A binder for this type II toxin-antitoxin system PemK/MazF family toxin, from Alphaproteobacteria, faces a mixed chemical problem. The site combines exposed tryptophans and aliphatic side chains with charged groups and stretches of polar backbone. Covering nonpolar surface is favorable, but any polar group stripped of water along the way needs a new partner.

The target's sequence is: MPTSEPAIRQWDVVVLPFPYADRLAEKRRPAVVVSKADLAHDHGIVWVAMITSTMNAGWSCDIPLADGPETGLTAPSVIRPWKLATVDVGRIVRIAGRIRRDEAAKLSEALASVI

The starting design, a helical minibinder of 94 residues, is: MREIVREFVERLVELARESRGDPEKVREFFVLGTEMYNEIGEFLAEAPDSEALKELAKLALKLAVTFAETKDVEEAIRLLREIDELAERIEREQ

Predicted complex (target, then binder):
Amino acid sequence: MPTSEPAIRQWDVVVLPFPYADRLAEKRRPAVVVSKADLAHDHGIVWVAMITSTMNAGWSCDIPLADGPETGLTAPSVIRPWKLATVDVGRIVRIAGRIRRDEAAKLSEALASVI
Amino acid sequence: MREIVREFVERLVELARESRGDPEKVREFFVLGTEMYNEIGEFLAEAPDSEALKELAKLALKLAVTFAETKDVEEAIRLLREIDELAERIEREQ
Repeated sequence: MPTSEPAIRQWDVVVLPFPYADRLAEKRRPAVVVSKADLAHDHGIVWVAMITSTMNAGWSCDIPLADGPETGLTAPSVIRPWKLATVDVGRIVRIAGRIRRDEAAKLSEALASVI
Repeated sequence: MREIVREFVERLVELARESRGDPEKVREFFVLGTEMYNEIGEFLAEAPDSEALKELAKLALKLAVTFAETKDVEEAIRLLREIDELAERIEREQ
């Protein structure tokens, strides 16, 4: 069993394969894990919020993310908290980093104190 | 919008009732609940200032997380009832 339990934590920046076979065969997407570790441990899935570049931003609910070594992102980016995906833990390619504490607080607030 | 949410609610009630002792049904509930949340998000994208749609989305998210953690069927049905009632109210007021 590779690292299905303790390696994936809420607020990790993970790299996922493209969800469908597309014309871009090596496309990989970054995402932020928003689920607590219990979900992965108990059910083998995580909730992620998809990350896109600020050049595609324009939605009023977007939350900015800084690039750099802490997040592992190569360009300034945004998260859309109203578009979540359920992802099997085994499909995660790697952990690229973690979002910053203030970014996590904004995302947690956008998902409403329910999480 | 109301009819879409109501269809999700009906299916989720059935999954919650079937989930006792069945971890695959709990997983199906979580997946379907996430789909409902995303559908509400699409309505919210068209009306981003709607506090009522934001509240509906929050209830849908709470439902999925709470059931995955507790597997409490009675609580899931209570939350699903709240979701259905709020969706009906939103439709009537718009």

All structures and effects here are computed, so each verdict reflects a modelled interface and no laboratory measurement. The binder meets the target with its second and third helices. Each round alters the current lead, initially the starting design, and is compared with it.

Round 1 makes F30G in helix 2 and A64G in helix 3, and computed binding goes down. The binder's F30 had rested against target L39, I45, W47 and T86, and its A64 against W47. The variant has no reliable placement on the target. Glycine removes nonpolar surface and loosens helices, either of which could matter, but the two changes cannot be judged separately.

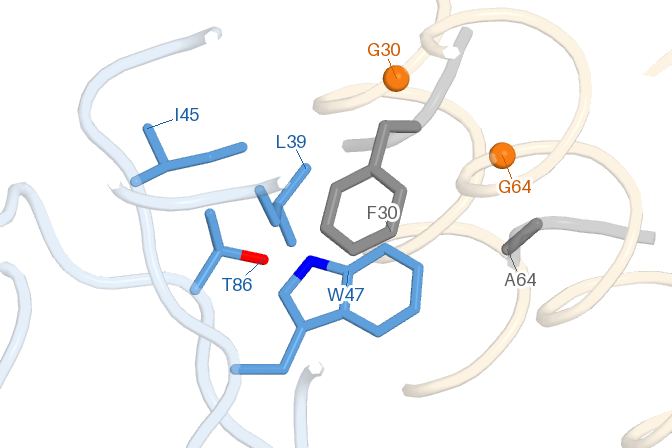
F30G and A64G beside target L39, I45, W47 and T86, with old side chains in gray, new ones in orange and target residues in blue. Dashes in these pictures mark polar contacts in a single prediction; the text follows the consensus of the predictions, so the two can differ.

Round 2 brings E18Q, in helix 1, and predicted affinity stays about the same. Neither the acid nor the amide keeps up a contact with the target, so this charge appears to matter little. The lead is unchanged.

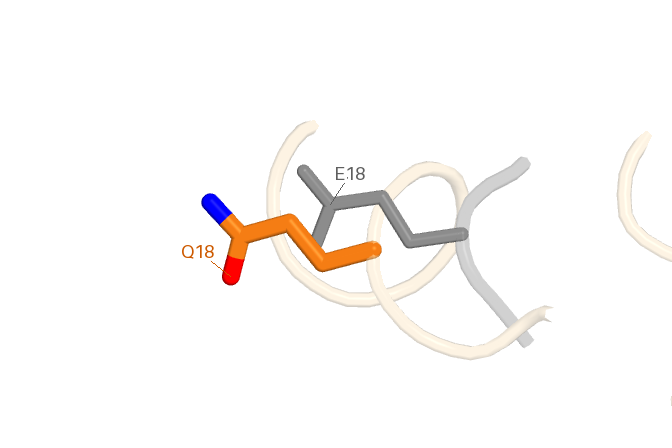
E18Q, with no target residue near enough to be drawn.

In round 3, E7S in helix 1 and A68E in helix 3 are together predicted to boost binding greatly. Binder position 7 stays clear of the target. At 68, alanine only grazed target L39 and H43, whereas glutamate lies against L39 and W47. Its methylene groups may supply useful packing, despite a like charge nearby on target D42.

Helix 2 adjusts too. The binder's F30 gains target H43 and trades packing on T86 for a backbone hydrogen bond, while its T34 leaves W47 for A85. Neither change is tested alone, and both enter the current lead.

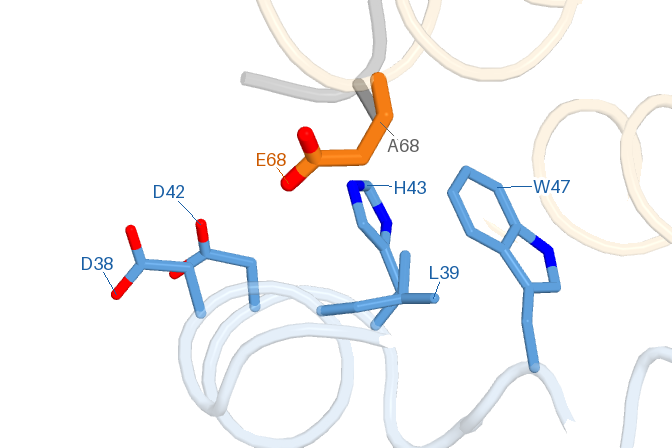
A68E among target D38, L39, D42, H43 and W47.

With L44Y in helix 2 and A64D in helix 3, round 4 sees predicted affinity fall sharply. The new side chains keep the old partners, target W82 and W47 respectively, and a few contacts appear elsewhere. Holding aspartate against an indole ring may carry a desolvation cost, though the tyrosine could equally be responsible.

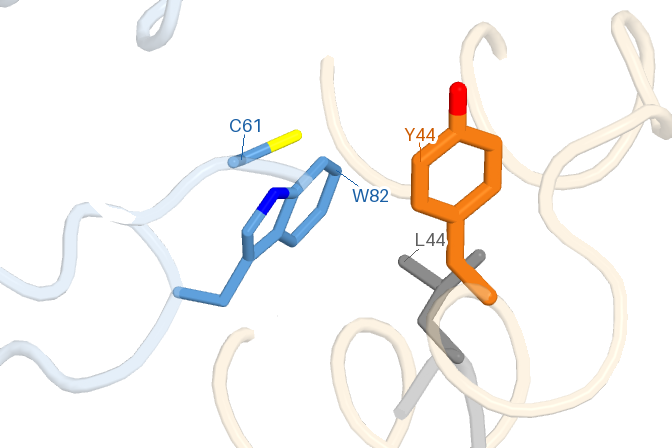
L44Y near target C61 and W82.

Round 5 tests L44I alone, and computed binding goes far down. Isoleucine touches target W82 as leucine did, and the binder's A57 also reaches that ring, so the contacts do not explain the loss. Branching nearer the backbone may suit this spot or the helix less well.

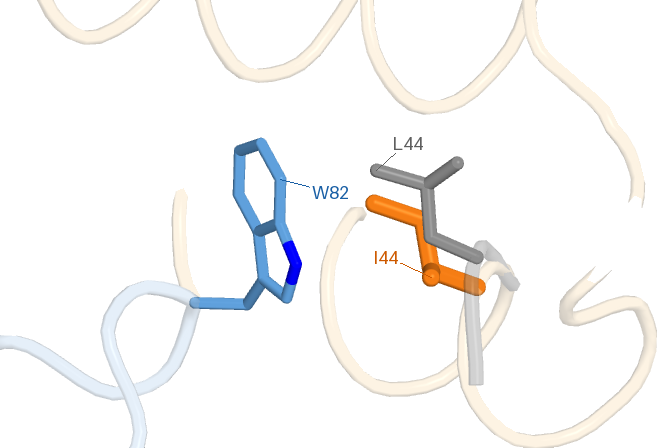
L44I beside target W82.

Round 6 pairs V26A with N38Q, both in helix 2, and predicted affinity decreases steeply. The binder's V26 gives up a marginal touch on target H43. Glutamine keeps asparagine's packing on target K83 and its hydrogen bond to the L84 backbone, and adds packing on L84. The longer side chain may be awkward to accommodate, but its effect is entangled with that of V26A.

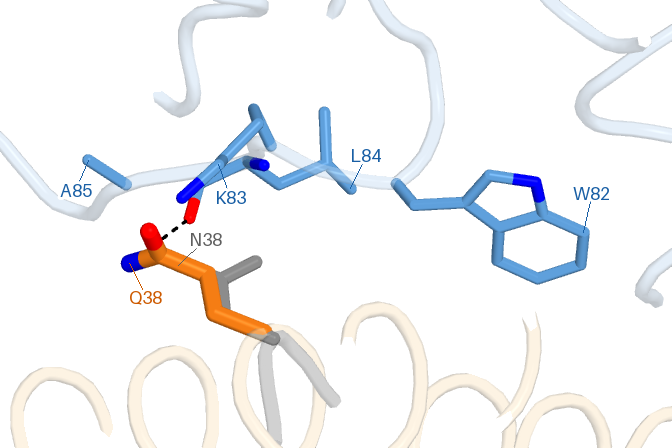
N38Q next to target W82, K83, L84 and A85.

Y37F, the helix 2 change of round 7, is predicted to diminish binding greatly. Phenylalanine preserves the packing on target W82 and L84 but lacks the hydroxyl that bonded to the backbone of P81. Since only that group is removed, the hydrogen bond is the likely source of tyrosine's advantage.

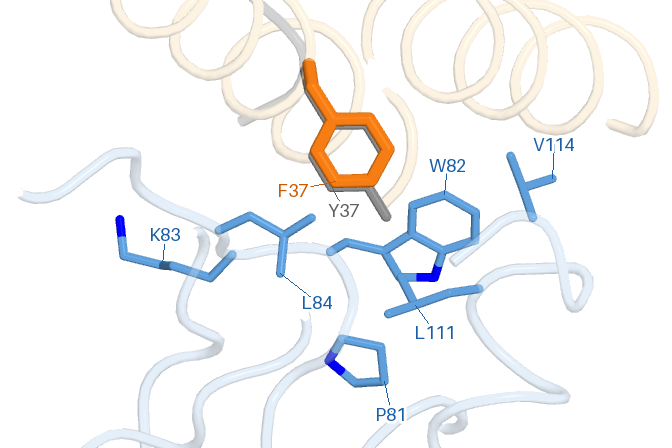
Y37F with target P81, W82, K83, L84, L111 and V114.

Round 8 combines Y37R in helix 2 with E68K in helix 3, and predicted affinity falls a long way. No dependable complex emerges. Arginine replaces the ring and hydroxyl that engaged target P81, W82 and L84, and lysine replaces the glutamate lying on L39 and W47. A positive charge might seem to suit target D42, but any such benefit is hidden in the pair.

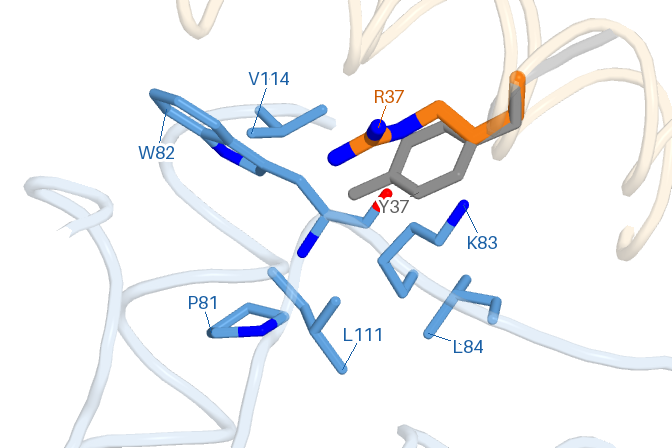
Y37R laid onto the earlier design's pose, near target P81, W82 and L84.

Round 9 reverses a helix 2 charge with R27E, and computed binding goes down heavily. Arginine had lain against target I45 and formed a salt bridge with D88. With glutamate, the binder's position becomes uncertain, plausibly because attraction to D88 turns into repulsion.

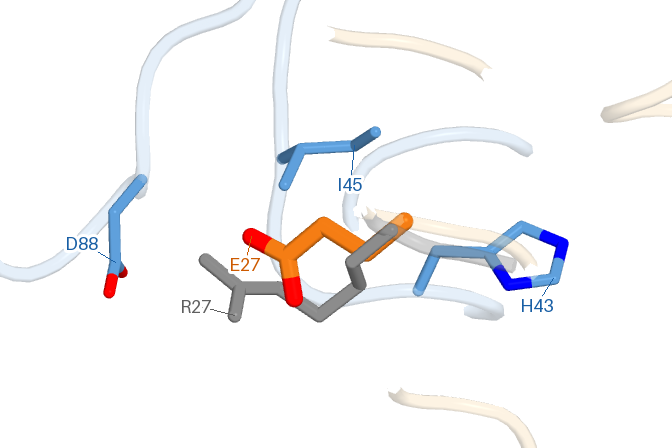
R27E laid onto the earlier design's pose, beside target H43, I45 and D88.

After L44F in helix 2, in round 10, predicted affinity decreases greatly. Target W82 remains the partner and again gains a contact from the binder's A57. Taken with the isoleucine result, this suggests that leucine's particular shape counts for more than hydrophobicity, although the contacts do not show why.

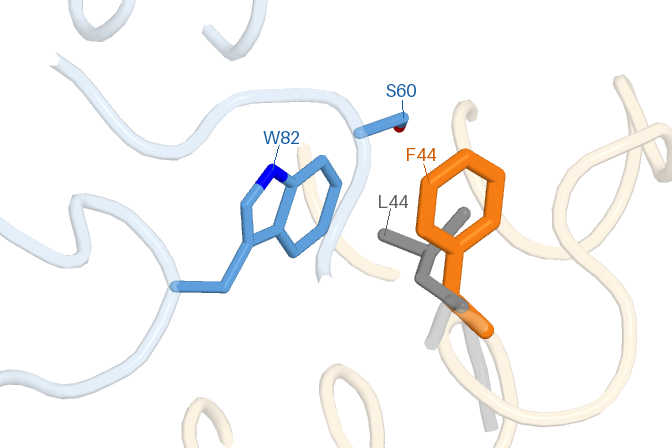
L44F near target S60 and W82.

Round 11 introduces N38Y in helix 2, which is predicted to diminish binding severely. Asparagine had touched target K83 and bonded to the L84 backbone, whereas the tyrosine variant finds no convincing pose. A large ring probably cannot fit where the helix passes so near the target's strand.

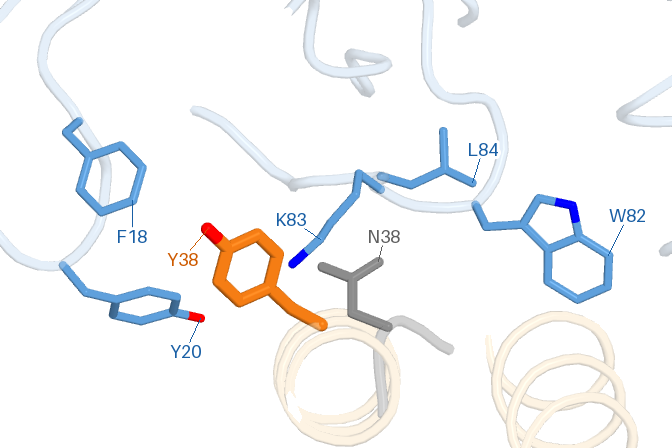
N38Y among target F18, Y20, W82, K83 and L84.

In round 12, P48N alters the loop after helix 2, and predicted affinity falls markedly. Proline only brushed target S60 and W82, and asparagine holds no lasting contact. The binder's E42 also loses target W59, and its F30 loses H43. Proline's rigidity may help position the neighboring interface.

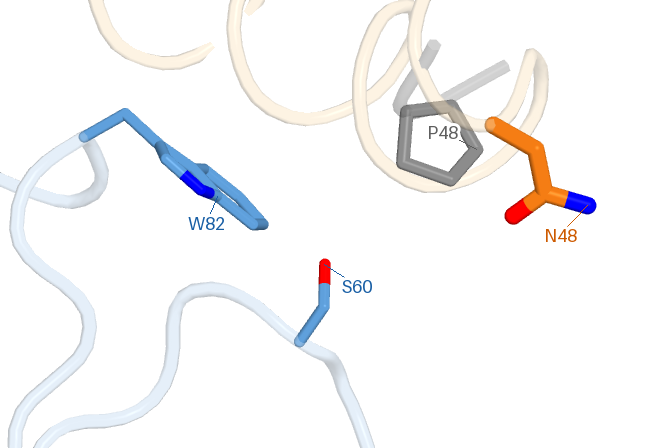
P48N beside target S60 and W82.

Round 13 makes L61A and A64Q in helix 3, and computed binding goes down by a wide margin. The binder's L61 had reached target L111 and I115, while alanine touches only V114. Glutamine at 64 stays on target W47. Lost hydrophobic packing and a polar amide against the ring are both possible causes.

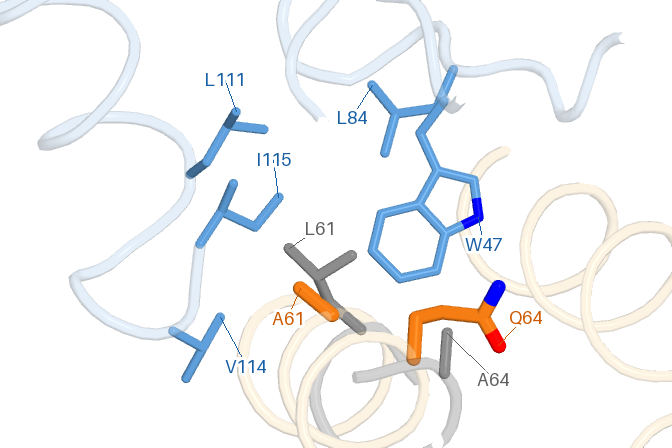
L61A and A64Q with target W47, L84, L111, V114 and I115.

With N38S in helix 2, in round 14, predicted affinity rises. Serine retains the contact with target K83 and the hydrogen bond to the L84 backbone, while the binder's F30 and T34 regain packing on target T86 and W47 respectively. A shorter polar side chain may let the helix settle better, which also fits the glutamine and tyrosine results. S38 joins the current lead.

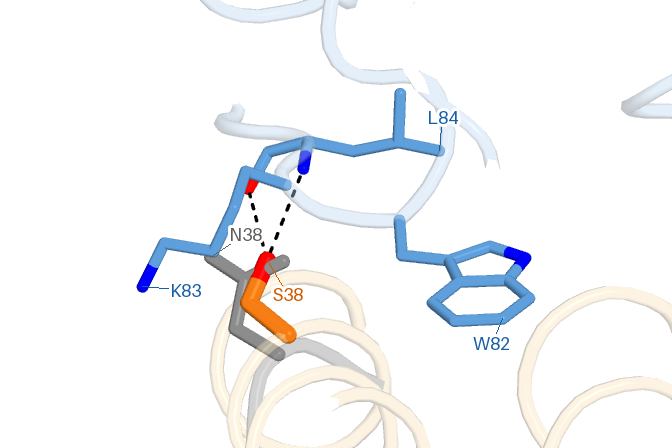
N38S next to target W82, K83 and L84.

Round 15 couples L44Y in helix 2 with K58R in helix 3, and predicted affinity decreases. Tyrosine stays on target W82. Arginine keeps lysine's packing on target V114 and I115 and a hydrogen bond to the V114 backbone, and adds one to the S113 backbone. The other replacements of the binder's L44 cast suspicion on tyrosine, leaving arginine's own effect unknown.

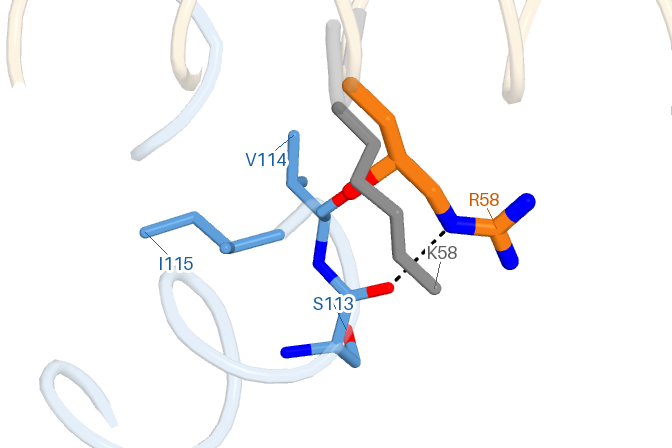
K58R beside target S113, V114 and I115.

A45D, in helix 2, is the change of round 16, and computed binding goes down steeply. Aspartate still meets target W59, as alanine did, but the binder's F30 loses target H43 and its S38 loses K83. A carboxylate against the indole is probably costly to desolvate and may shift the helix.

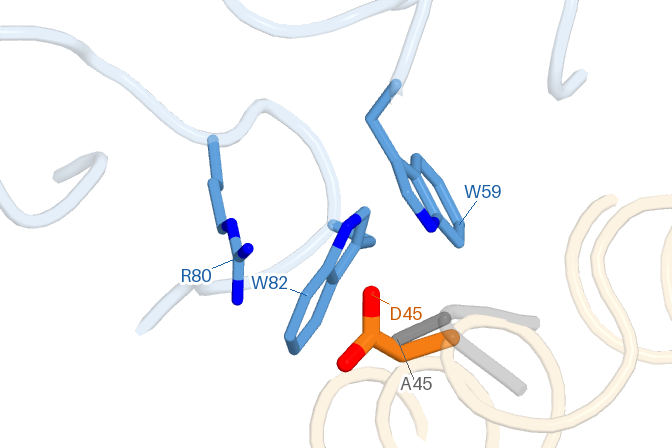
A45D near target W59, R80 and W82.

Round 17 places A64L in helix 3, and predicted affinity increases. Leucine keeps alanine's partner, target W47, and probably covers more of it without the polarity of aspartate or glutamine. The binder's V65 moves from W47 to target V114, its K58 gains A112, and its F30 exchanges packing on H43 and T86 for L39. The change is kept.

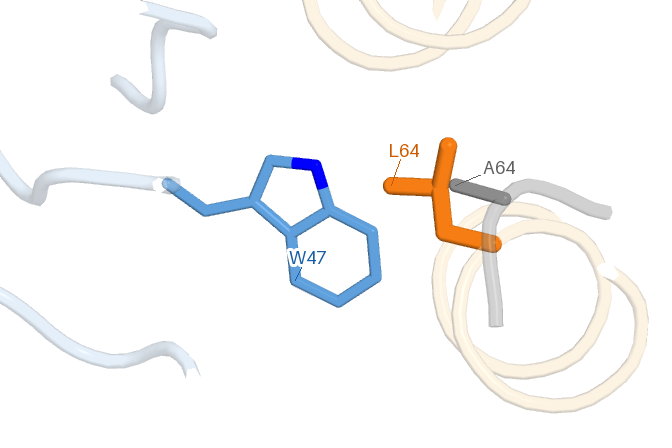
A64L against target W47.

The best design overall carries E7S, N38S, A64L and A68E, with a confidently modelled interface and far stronger predicted binding than the start. Its sequence is: MREIVRSFVERLVELARESRGDPEKVREFFVLGTEMYSEIGEFLAEAPDSEALKELAKLALKLLVTFEETKDVEEAIRLLREIDELAERIEREQ

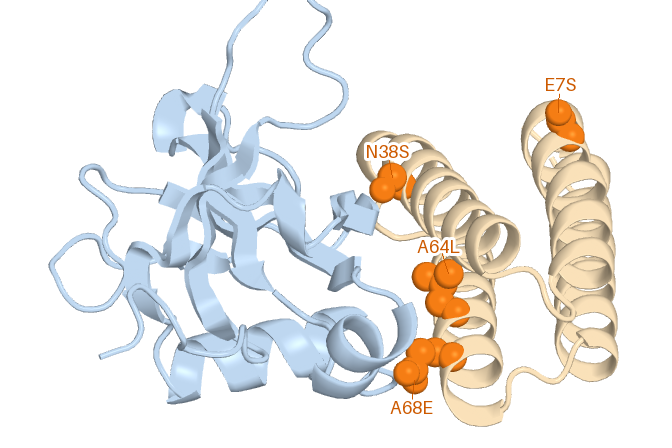
The whole final complex, with the target in pale blue, the binder in pale orange and the side chains that differ from the start as orange spheres.

For this target, the predictions favor nonpolar cover for its tryptophans and nearby aliphatic residues. Binder F30 and L64 cover target W47, L44 meets W82, A45 meets W59, and L61 and V65 lie on the patch around V114 and I115. They also favor precise hydrogen bonds to the target's backbone, from a tyrosine at binder position 37 to P81 and from a small serine at 38 to L84.

Around this core, the preferred binder residues are proline at 48, arginine at 27 (though its salt bridge is absent from the final model) and, on paired evidence only, glutamate at 68. The predictions argue against acids at 27 or 45, bulk at 38, loss of the hydroxyl at 37, and isoleucine or aromatics at 44. Less certainly, they discourage shrinking 30 or 61 and making 64 polar.